Minibinder design against Caulobacter glutamate racemase

The target is glutamate racemase from Caulobacter sp.

Target sequence: MSIGVFDSGVGGLTVHRALVNRLPQADFIYLADQANAPYGGRPGEEIVALTRAGCERLFDAGASLVVLACNTASAIALRRLQQTWLPGYRKALGRPINVLGIIVPTIEAATGLPWEHEAERRGEKVEQLDILGVFSTPGTAASRVYEIEIDKRRQDVAVFSEPCPNLARMIEAGAGAVELATEVERHVQQLKTRIGRYPDRAILGCTHYEIIADLFRAALPAGTPLIHQPASTADALELYFQRHPELDPGTGGGRVFLTTGTPGPQNALVETFWGGPLRFEAA

Starting binder sequence: MRRRRFLELLRLAIRFLRRFSGDLSEEELERLREKFLKENGIDEKDYDPDDLEKAFKYAYRRVRDERKR

The two are predicted to dock like this:
């Protein structure tokens, strides 16, 4: 069996790279739904349908677990698929399978608490407010998933999502460093103006943003902590397999990269997301 | 009317809520929220509703915790 990693495009390669490095013996299948990218502006029902189809392809290819390496798909589709589609599909396959996202690990990193831990009572004191910024696609911001789920767990963390409608597209189009830095600075300043100060910490809530993390660091005060989704997801996944021995990640160290888009060698930008040369096969 | 930033709203809400005592019911908090907005000339239409909700919620949490000493 193997671990499937699903993304709408290629930004999820940053997450995939971290997972491969953390679980080097496991077999991985990466699927990029490039034919239907981007997801960030699509209706929620369409995102659910596309995500389901990607999961089905990965499970049919022998994945025991699929990680949604996309904030938009994780925010909008994951719970719906787990509650409605996944039980029936598991029964049809006749073997244990599951789907995980990247938002739960990110929230665990942001709160310092496991996902299943919720504030049972109002016992936590709000002595000093911790302001957490989230830079994300409009779809992720509109879901309010970070605001809702963090407030359930920490009463001393105030979450402000800053939607960045153009940034992922600009990164994929190969926009120059000055143009990207200007756009990041604009969003950081909009968030600062909304709050009245810089956030104390920030989540880069889109996988594309990981490769321009230094631009966010430059736009924020020196030393502002960033929460990194690739590392957070790798931490959570390693622990998840320890708790779920029924799921088989494989032991062959296999690496398969699939796309619904154009197969073959990938351009320099895609190789930046992965951290080296990359070829996609036709999905 | 000048649009207030979240931290300005938070400071105003803390000052307002310090005038009241005890644990407040959800209904009492909603009435006080309406009074807070009126007294400070805050038009909800000028703000992100989430930011107003946050400011009042965190102000209440802050004042409540001060009183547990």
């Amino acid at each position: 069996m193997s671990i499937g990693v699903f993304d709408s495009g290629v930004g999820g390669l940053t997450v995939h790279r971290a997972l491969v490095n953390r679980l080097p013996q496991a077999d991985f299948i990466y699927l990029a739904d490039q034919a239907n990218a981007p997801y960030g502006g699509r209706p929620g029902e369409e995102i659910v349908a596309l995500t389901r189809a990607g999961c089905e392809r990965l499970f049919d290819a022998g994945a025991s677990l699929v990680v949604l390496a996309c904030n938009t798909a994780s925010a909008i589709a994951l719970r719906r698929l787990q509650q409605t589609w996944l039980p029936g599909y598991r029964k049809a396959l006749g073997r244990p399978i599951n789907v995980l996202g990247i938002i739960v690990p990110t929230i665990e990193a942001a709160t310092g608490l496991p996902w299943e831990h919720e504030a049972e009572r109002r016992g936590e004191k709000v002595e000093q407010l911790d302001i957490l910024g989230v830079f994300s696609t409009p779809g992720t911001a509109a879901s309010r998933v970070y605001e809702i789920e963090i407030d359930k767990r920490r009463q001393d963390v105030a979450v402000f999502s800053e939607p960045c409608p153009n940034l992922a597209r600009m990164i994929e189009a190969g926009a120059g460093a000055v143009e990207l830095a200007t756009e990041v600075e604009r969003h950081v300043q909009q968030l600062k103006t909304r709050i009245g100060r810089y956030p104390d910490r920030a989540i880069l809530g889109c996988t594309h943003y990981e490769i321009i993390a230094d631009l966010f660091r430059a736009a924020l005060p020196a030393g502002t902590p960033l929460i990194h989704q690739p590392a957070s997801t790798a931490d959570a996944l390693e622990l998840y397999f320890q708790r779920h021995p029924e799921l088989d990640p494989g032991t062959g160290g296999g690496r398969v990269f699939l796309t619904t888009g154009t197969p073959g060698p990938q351009n320099a930008l895609v190789e930046t997301f992965w951290g080296g040369p990359l070829r996609f096969e036709a999905a | 009317m000048r649009r207030r930033r979240f931290l300005e709203l938070l400071r105003l809400a803390i000052r307002f809520l310090r005038r009241f005592s005890g644990d407040l019911s959800e209904e009492e908090l909603e009435r006080l929220r309406e009074k807070f907005l009126k007294e400070n000339g805050i038009d909800e239409k000028d703000y992100d509703p989430d930011d107003l909700e946050k400011a009042f919620k965190y102000a209440y949490r802050r004042v409540r915790d001060e009183r547990k000493r």

All structures and outcomes here are computed predictions, and none comes from an experiment.

Round 1. With the binder mutations aspartate 51 to lysine and arginine 61 to glutamine applied, binding to the target is predicted to be greatly reduced. Both positions lie in helix 3. In the starting design, Asp51 forms a salt bridge with target Arg194 and rests against target Phe160, while Arg61 pairs with target Asp151 and hydrogen-bonds to the backbone of target Gln155. The variant cannot be placed reliably, so its contacts are unknown. Plausibly, lysine repels the arginine that aspartate attracted, and neutral glutamine cannot replace a charge pair. The starting design remains the parent sequence.

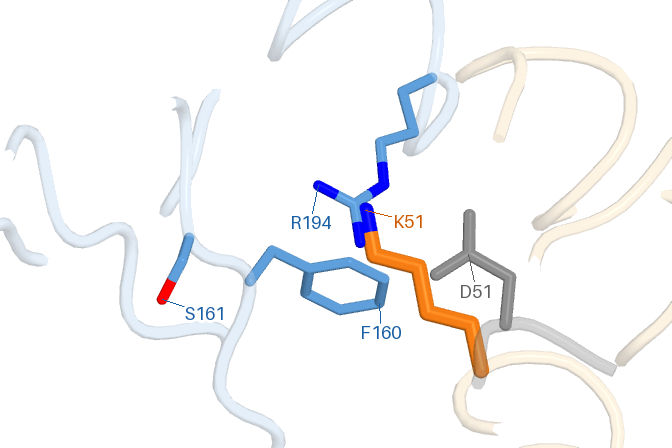
Aspartate 51 to lysine, overlaid on the parent's pose near target Phe160, Ser161 and Arg194, with the old side chain gray, the new one orange and target residues blue. In every panel, a dashed line is a polar contact in that particular model; a bond that most other predictions lack is treated as absent in the text.

Round 2. The variant with phenylalanine 6 to serine, glycine in place of aspartate 50, and aspartate 51 to asparagine probably binds the target far worse. Phe6, in binder helix 1, normally lies against a hydrophobic patch formed by target Leu129, Phe160 and Ile195. Small, polar serine is unlikely to cover it. The other mutations remove the charges that pair with target Arg144 and Arg194. No dependable binding mode emerges, the losses cannot be separated, and the parent sequence stays.

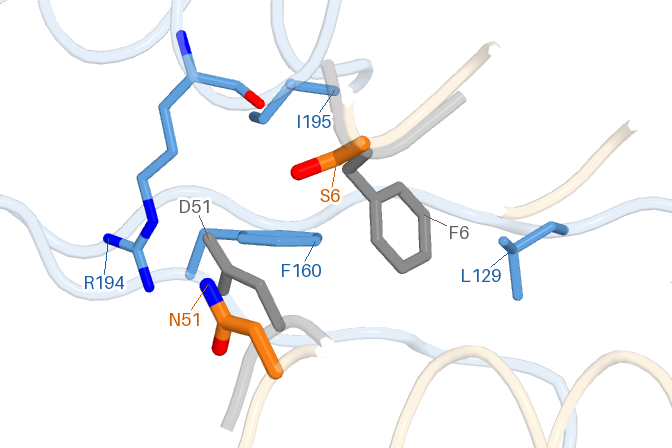
Phenylalanine 6 to serine and aspartate 51 to asparagine, overlaid on the parent's pose beside target Leu129, Phe160, Arg194 and Ile195.

Round 3. Binding to the target under phenylalanine 6 to valine and lysine 54 to isoleucine is predicted to be severely impaired. The model's placement is again uncertain. Valine is hydrophobic, but may be too short to span the patch that the phenyl ring covers. Lys54, in binder helix 3, lies along target Phe160 and hydrogen-bonds to the backbone of Val159 in the same strand, a bond that an isoleucine side chain cannot make. Neither mutation is kept.

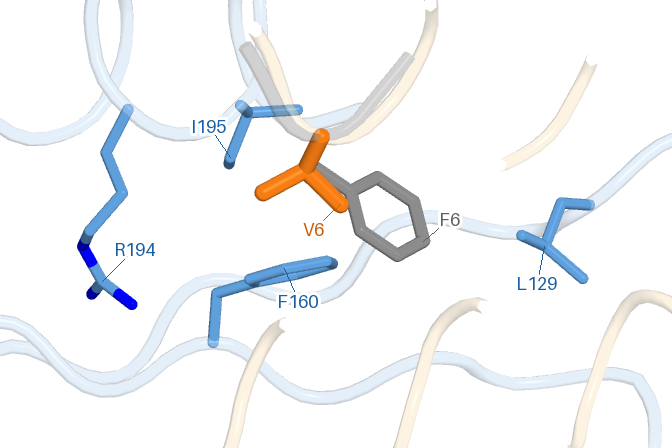
Phenylalanine 6 to valine, with target Leu129, Phe160, Arg194 and Ile195.

Round 4. Swapped into the parent sequence, phenylalanine 6 to tryptophan and leucine 7 to tyrosine sharply impair predicted binding. In the parent, the backbone at these binder positions hydrogen-bonds to the target backbone at Arg194 and Ile195, at the end of a helix. Leu7 also nestles against target Ile195, Gly196 and Arg197. Larger rings may crowd this close approach, although the variant has no trustworthy pose in which to check. The parent sequence is unchanged.

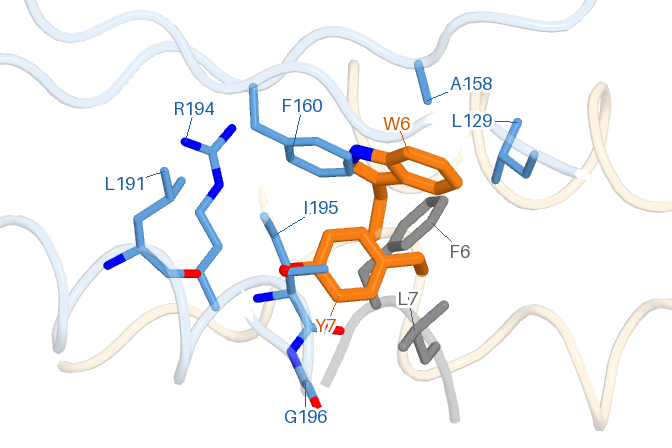
Phenylalanine 6 to tryptophan and leucine 7 to tyrosine, overlaid on the parent's pose among target residues including Leu129, Phe160, Ile195 and Gly196.

Round 5. With arginine 5 to serine and glutamate 34 to valine applied, binding to the target is presumably enhanced. Arg5, in the loop before binder helix 1, leans on target Gly196, whereas Ser5 only grazes the target from Thr193 to Gly196. Position 34, in binder helix 2, has no lasting contact with either side chain. The contacts therefore do not explain the gain. Removing a positive charge near target Arg194 and Arg197 might help, but neither mutation is tested alone. This variant becomes the parent sequence.

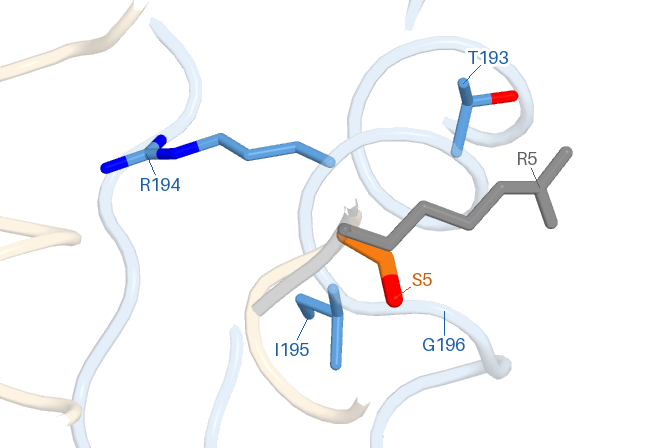
Arginine 5 to serine, with target Thr193, Arg194, Ile195 and Gly196.

Round 6. The methionine 1 to serine, aspartate 50 to asparagine variant probably binds the target about equally well. Binder position 1 stays off the interface. Asn50 still rests on target Arg144 but gives up the salt bridge that aspartate made, which suggests that this charge pair is dispensable. Elsewhere, binder Tyr58 gains packing against target Val157, and binder Asp51 loses packing against target Arg194. The mutations are not adopted.

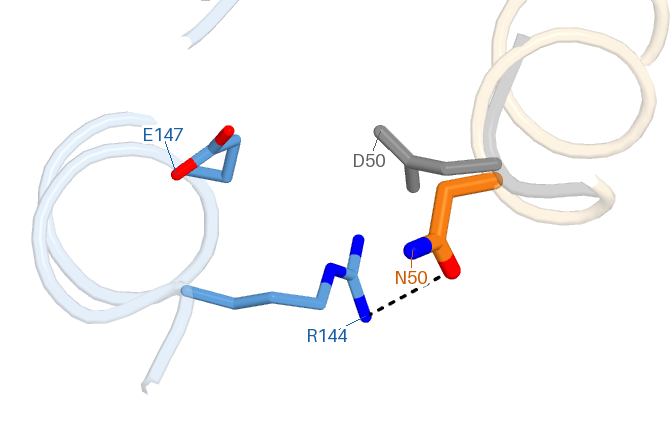
Aspartate 50 to asparagine, with target Arg144 and Glu147.

Round 7. Binding to the target under aspartate 50 to asparagine, tyrosine 58 to histidine and aspartate 65 to alanine is predicted to be improved. All lie in binder helix 3. Asn50 again touches target Arg144 without a salt bridge. His58 keeps the tyrosine's packing against target Leu129 and Ala158, but drops its hydrogen bonds to target Asp151 and the Val157 backbone. Ala65, like the aspartate before it, brushes target Glu124, and binder Arg62 newly meets target Glu127. Removing an acid beside this acidic target loop may ease repulsion. Since Asn50 brought no gain in round 6, positions 58 and 65 are the likelier contributors, though neither is isolated. All three mutations enter the parent sequence.

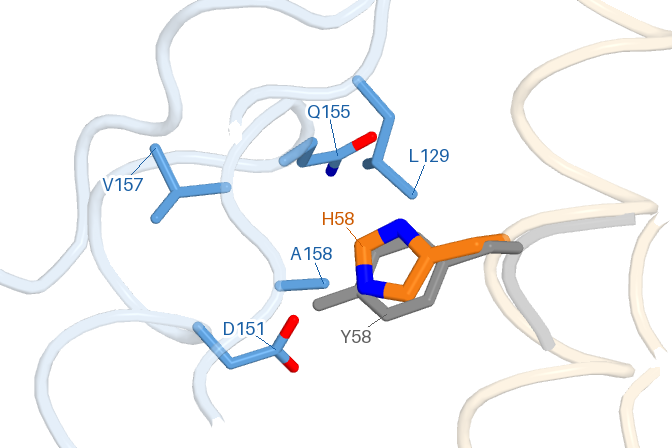
Tyrosine 58 to histidine, with target Leu129, Asp151, Gln155, Val157 and Ala158.

Round 8. Swapped into the parent sequence, arginine 4 to leucine, arginine 15 to glutamate and lysine 57 to isoleucine leave predicted binding essentially unaltered. Binder positions 4 and 15 make no persistent contact before or after. Lys57, in helix 3, forms a salt bridge with target Asp151, whereas isoleucine loses touch with the target. The bridge seems expendable, perhaps because binder Arg61 pairs with the same aspartate. The parent sequence stays.

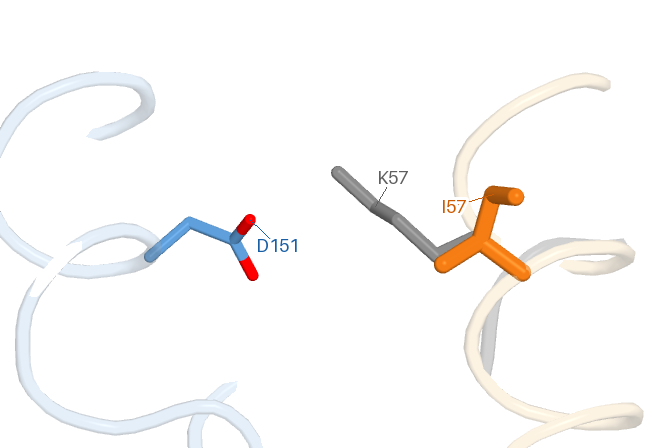
Lysine 57 to isoleucine, with target Asp151.

Round 9. With phenylalanine 6 to methionine and lysine 54 to asparagine applied, binding to the target is presumably reduced. Met6 keeps contact with target Phe160 and Ile195 and still makes backbone hydrogen bonds, but no longer reaches target Leu129. Asn54 retains the lysine's contacts with target Val159 and Phe160 while removing a positive charge near target Arg194. Elsewhere, binder Glu53 gains a salt bridge to target Arg144, and binder Arg62 leaves target Glu127. Poorer coverage of the hydrophobic patch is a reasonable explanation, though position 54 may contribute. Neither mutation is kept.

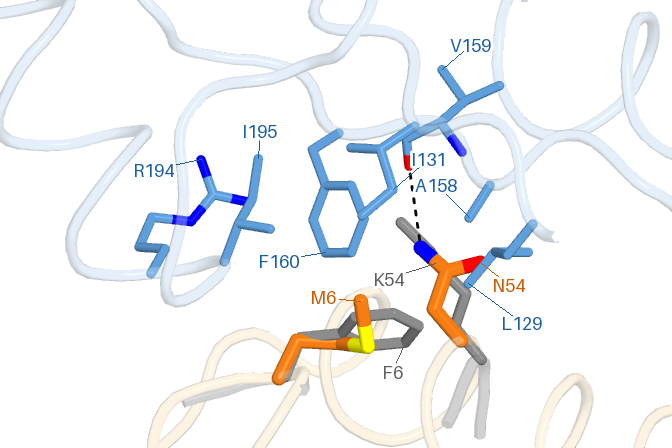
Phenylalanine 6 to methionine and lysine 54 to asparagine, with target residues including Leu129, Val159, Phe160, Arg194 and Ile195.

Round 10. The phenylalanine 6 to leucine, asparagine 50 to phenylalanine, arginine 61 to glutamine variant probably binds the target much worse. It yields no reliable complex. Leucine lacks the flat ring that covers target Leu129, Phe160 and Ile195, and Phe50 puts a bulky nonpolar group where asparagine meets target Arg144. As in round 1, Gln61 removes the charge that pairs with target Asp151. Any of these could be responsible, and the parent sequence stays.

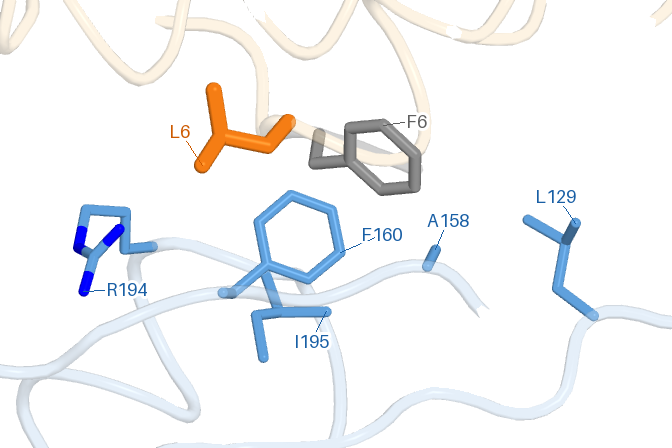
Phenylalanine 6 to leucine, with target Leu129, Ala158, Phe160, Arg194 and Ile195.

Round 11. Binding to the target under serine 21 to proline, lysine 45 to serine and lysine 57 to isoleucine is predicted to be preserved. Positions 21 and 45 are in binder loops that do not engage the target. Ile57 again forfeits the salt bridge with target Asp151 at no evident cost, supporting the reading of round 8. The variant is not carried forward.

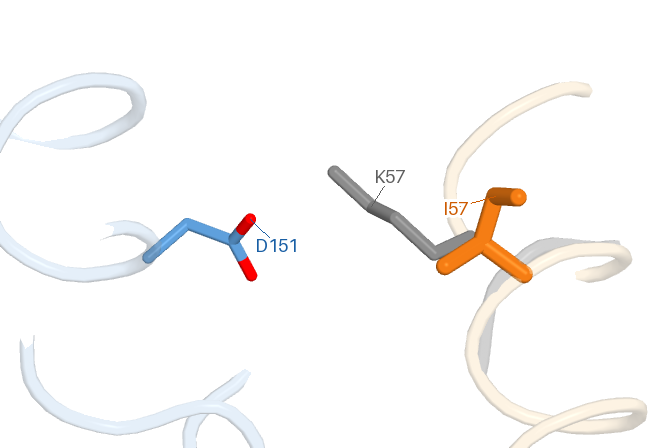
Lysine 57 to isoleucine, shown beside target Asp151.

Round 12. Swapped into the parent sequence, arginine 4 to leucine and serine 21 to proline make no appreciable difference to predicted binding. Neither binder loop position has a stable contact with the target, with the old side chain or the new. Position 4 thus appears tolerant despite being close in sequence to Phe6. The parent sequence is retained.

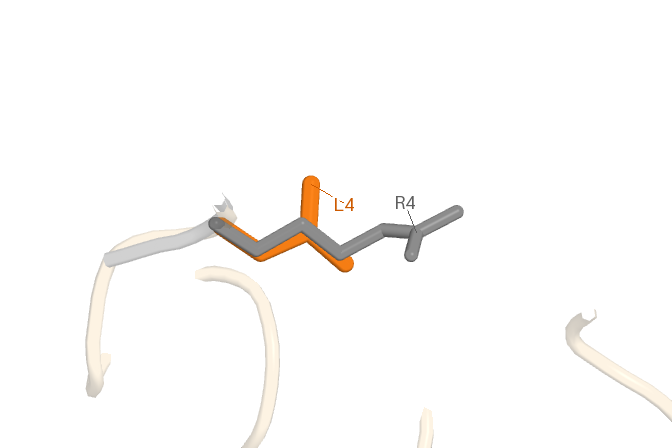
Arginine 4 to leucine, with no target residue near enough to be drawn.

Round 13. With arginine 15 to glutamate and arginine 18 to lysine applied, binding to the target is presumably maintained. Both positions are in binder helix 1 but away from the interface, which likely explains why even a charge reversal has little effect. Neither mutation is adopted.

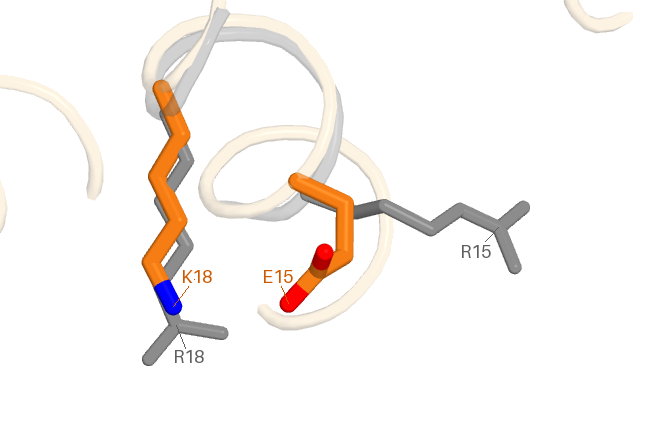
Arginine 15 to glutamate and arginine 18 to lysine, with no target residue close enough to show.

Round 14. The histidine 58 to phenylalanine, alanine 65 to glutamate, lysine 68 to arginine variant probably binds the target about as well as the parent. Phe58 keeps contact with target Leu129 and Ala158 and extends to target Asp156 and Val157. Glu65 only skims the target loop from Gly123 to Val126. Arg68 rests on target Gly123 instead of forming the lysine's salt bridge with target Glu124, and binder Arg62 loses target Glu127. Gains and losses may cancel. The return of an acid at position 65 without a net penalty also weakens the repulsion argument of round 7. The parent sequence stays.

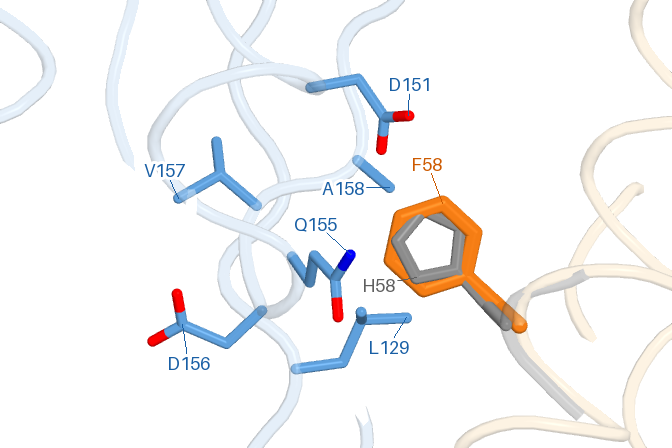
Histidine 58 to phenylalanine, with target Leu129, Asp151, Gln155, Asp156, Val157 and Ala158.

Round 15. Binding to the target under phenylalanine 6 to tyrosine, lysine 54 to glycine and arginine 69 to glutamine is predicted to be impaired. Tyr6 keeps target Phe160 and Ile195 but, like methionine, misses target Leu129, so an aromatic ring alone may not suffice. Gly54 loses the contacts with target Val159 and Phe160, and glycine may also loosen helix 3. At the binder's C-terminus, Gln69 gives up the salt bridge with target Glu127 and scarcely touches it. Each loss could contribute, and the mutations are not kept.

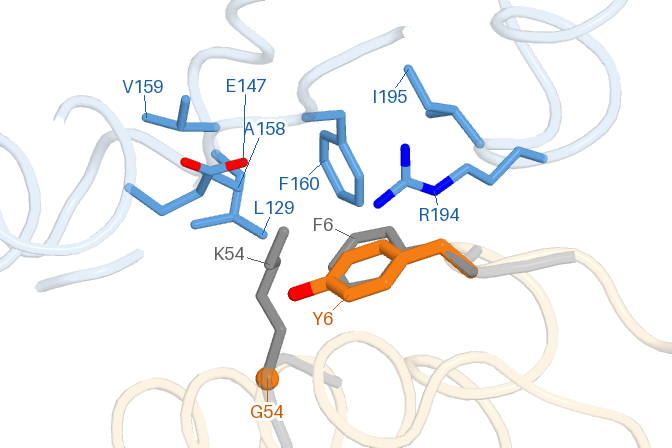
Phenylalanine 6 to tyrosine and lysine 54 to glycine, with target residues including Leu129, Val159, Phe160, Arg194 and Ile195.

The best design overall is the round 7 variant, which carries Ser5, Val34, Asn50, His58 and Ala65. It is predicted to bind far better than the starting design, and its interface is modelled with confidence.

Final binder sequence: MRRRSFLELLRLAIRFLRRFSGDLSEEELERLRVKFLKENGIDEKDYDPNDLEKAFKHAYRRVRAERKR

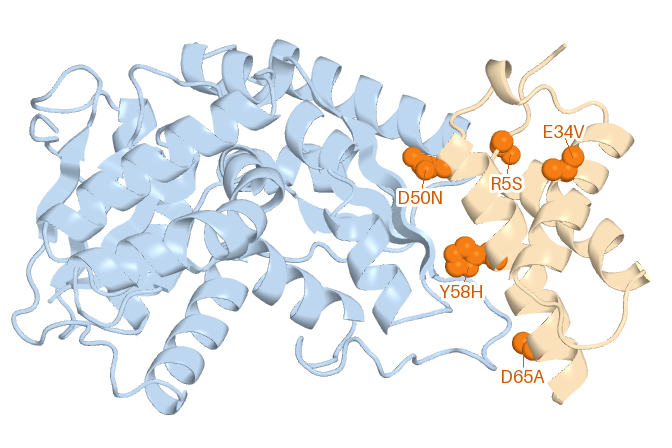
The whole final complex, with the target pale blue, the binder pale orange and the side chains that differ from the start as orange spheres.

The predictions favor phenylalanine at binder position 6, covering target Leu129, Phe160 and Ile195, with Leu7 beside it and their backbone bonded to the end of the target helix. Every variant that replaces Phe6 fares worse, whether the substitute is smaller, larger or more polar, although each also carries other mutations.

Along binder helix 3, the predictions favor an acid at 51 for target Arg194, lysine at 54 to lie along target Phe160 and bond to the Val159 backbone, and arginine at 61 for target Asp151. This evidence, too, comes from combined mutations. Position 58 suits a ring against target Leu129 and Ala158, with histidine in the best design and phenylalanine apparently tolerated. Basic residues near the binder's C-terminus complement target Glu124 and Glu127, though their individual value is uncertain.

The salt bridges from binder positions 50 and 57 appear optional, and positions 1, 4, 15, 18, 21 and 45 accept the substitutions tried. On these predictions, the changes to avoid are replacing Phe6, enlarging Leu7, and giving up the side chains at 51, 54 or 61.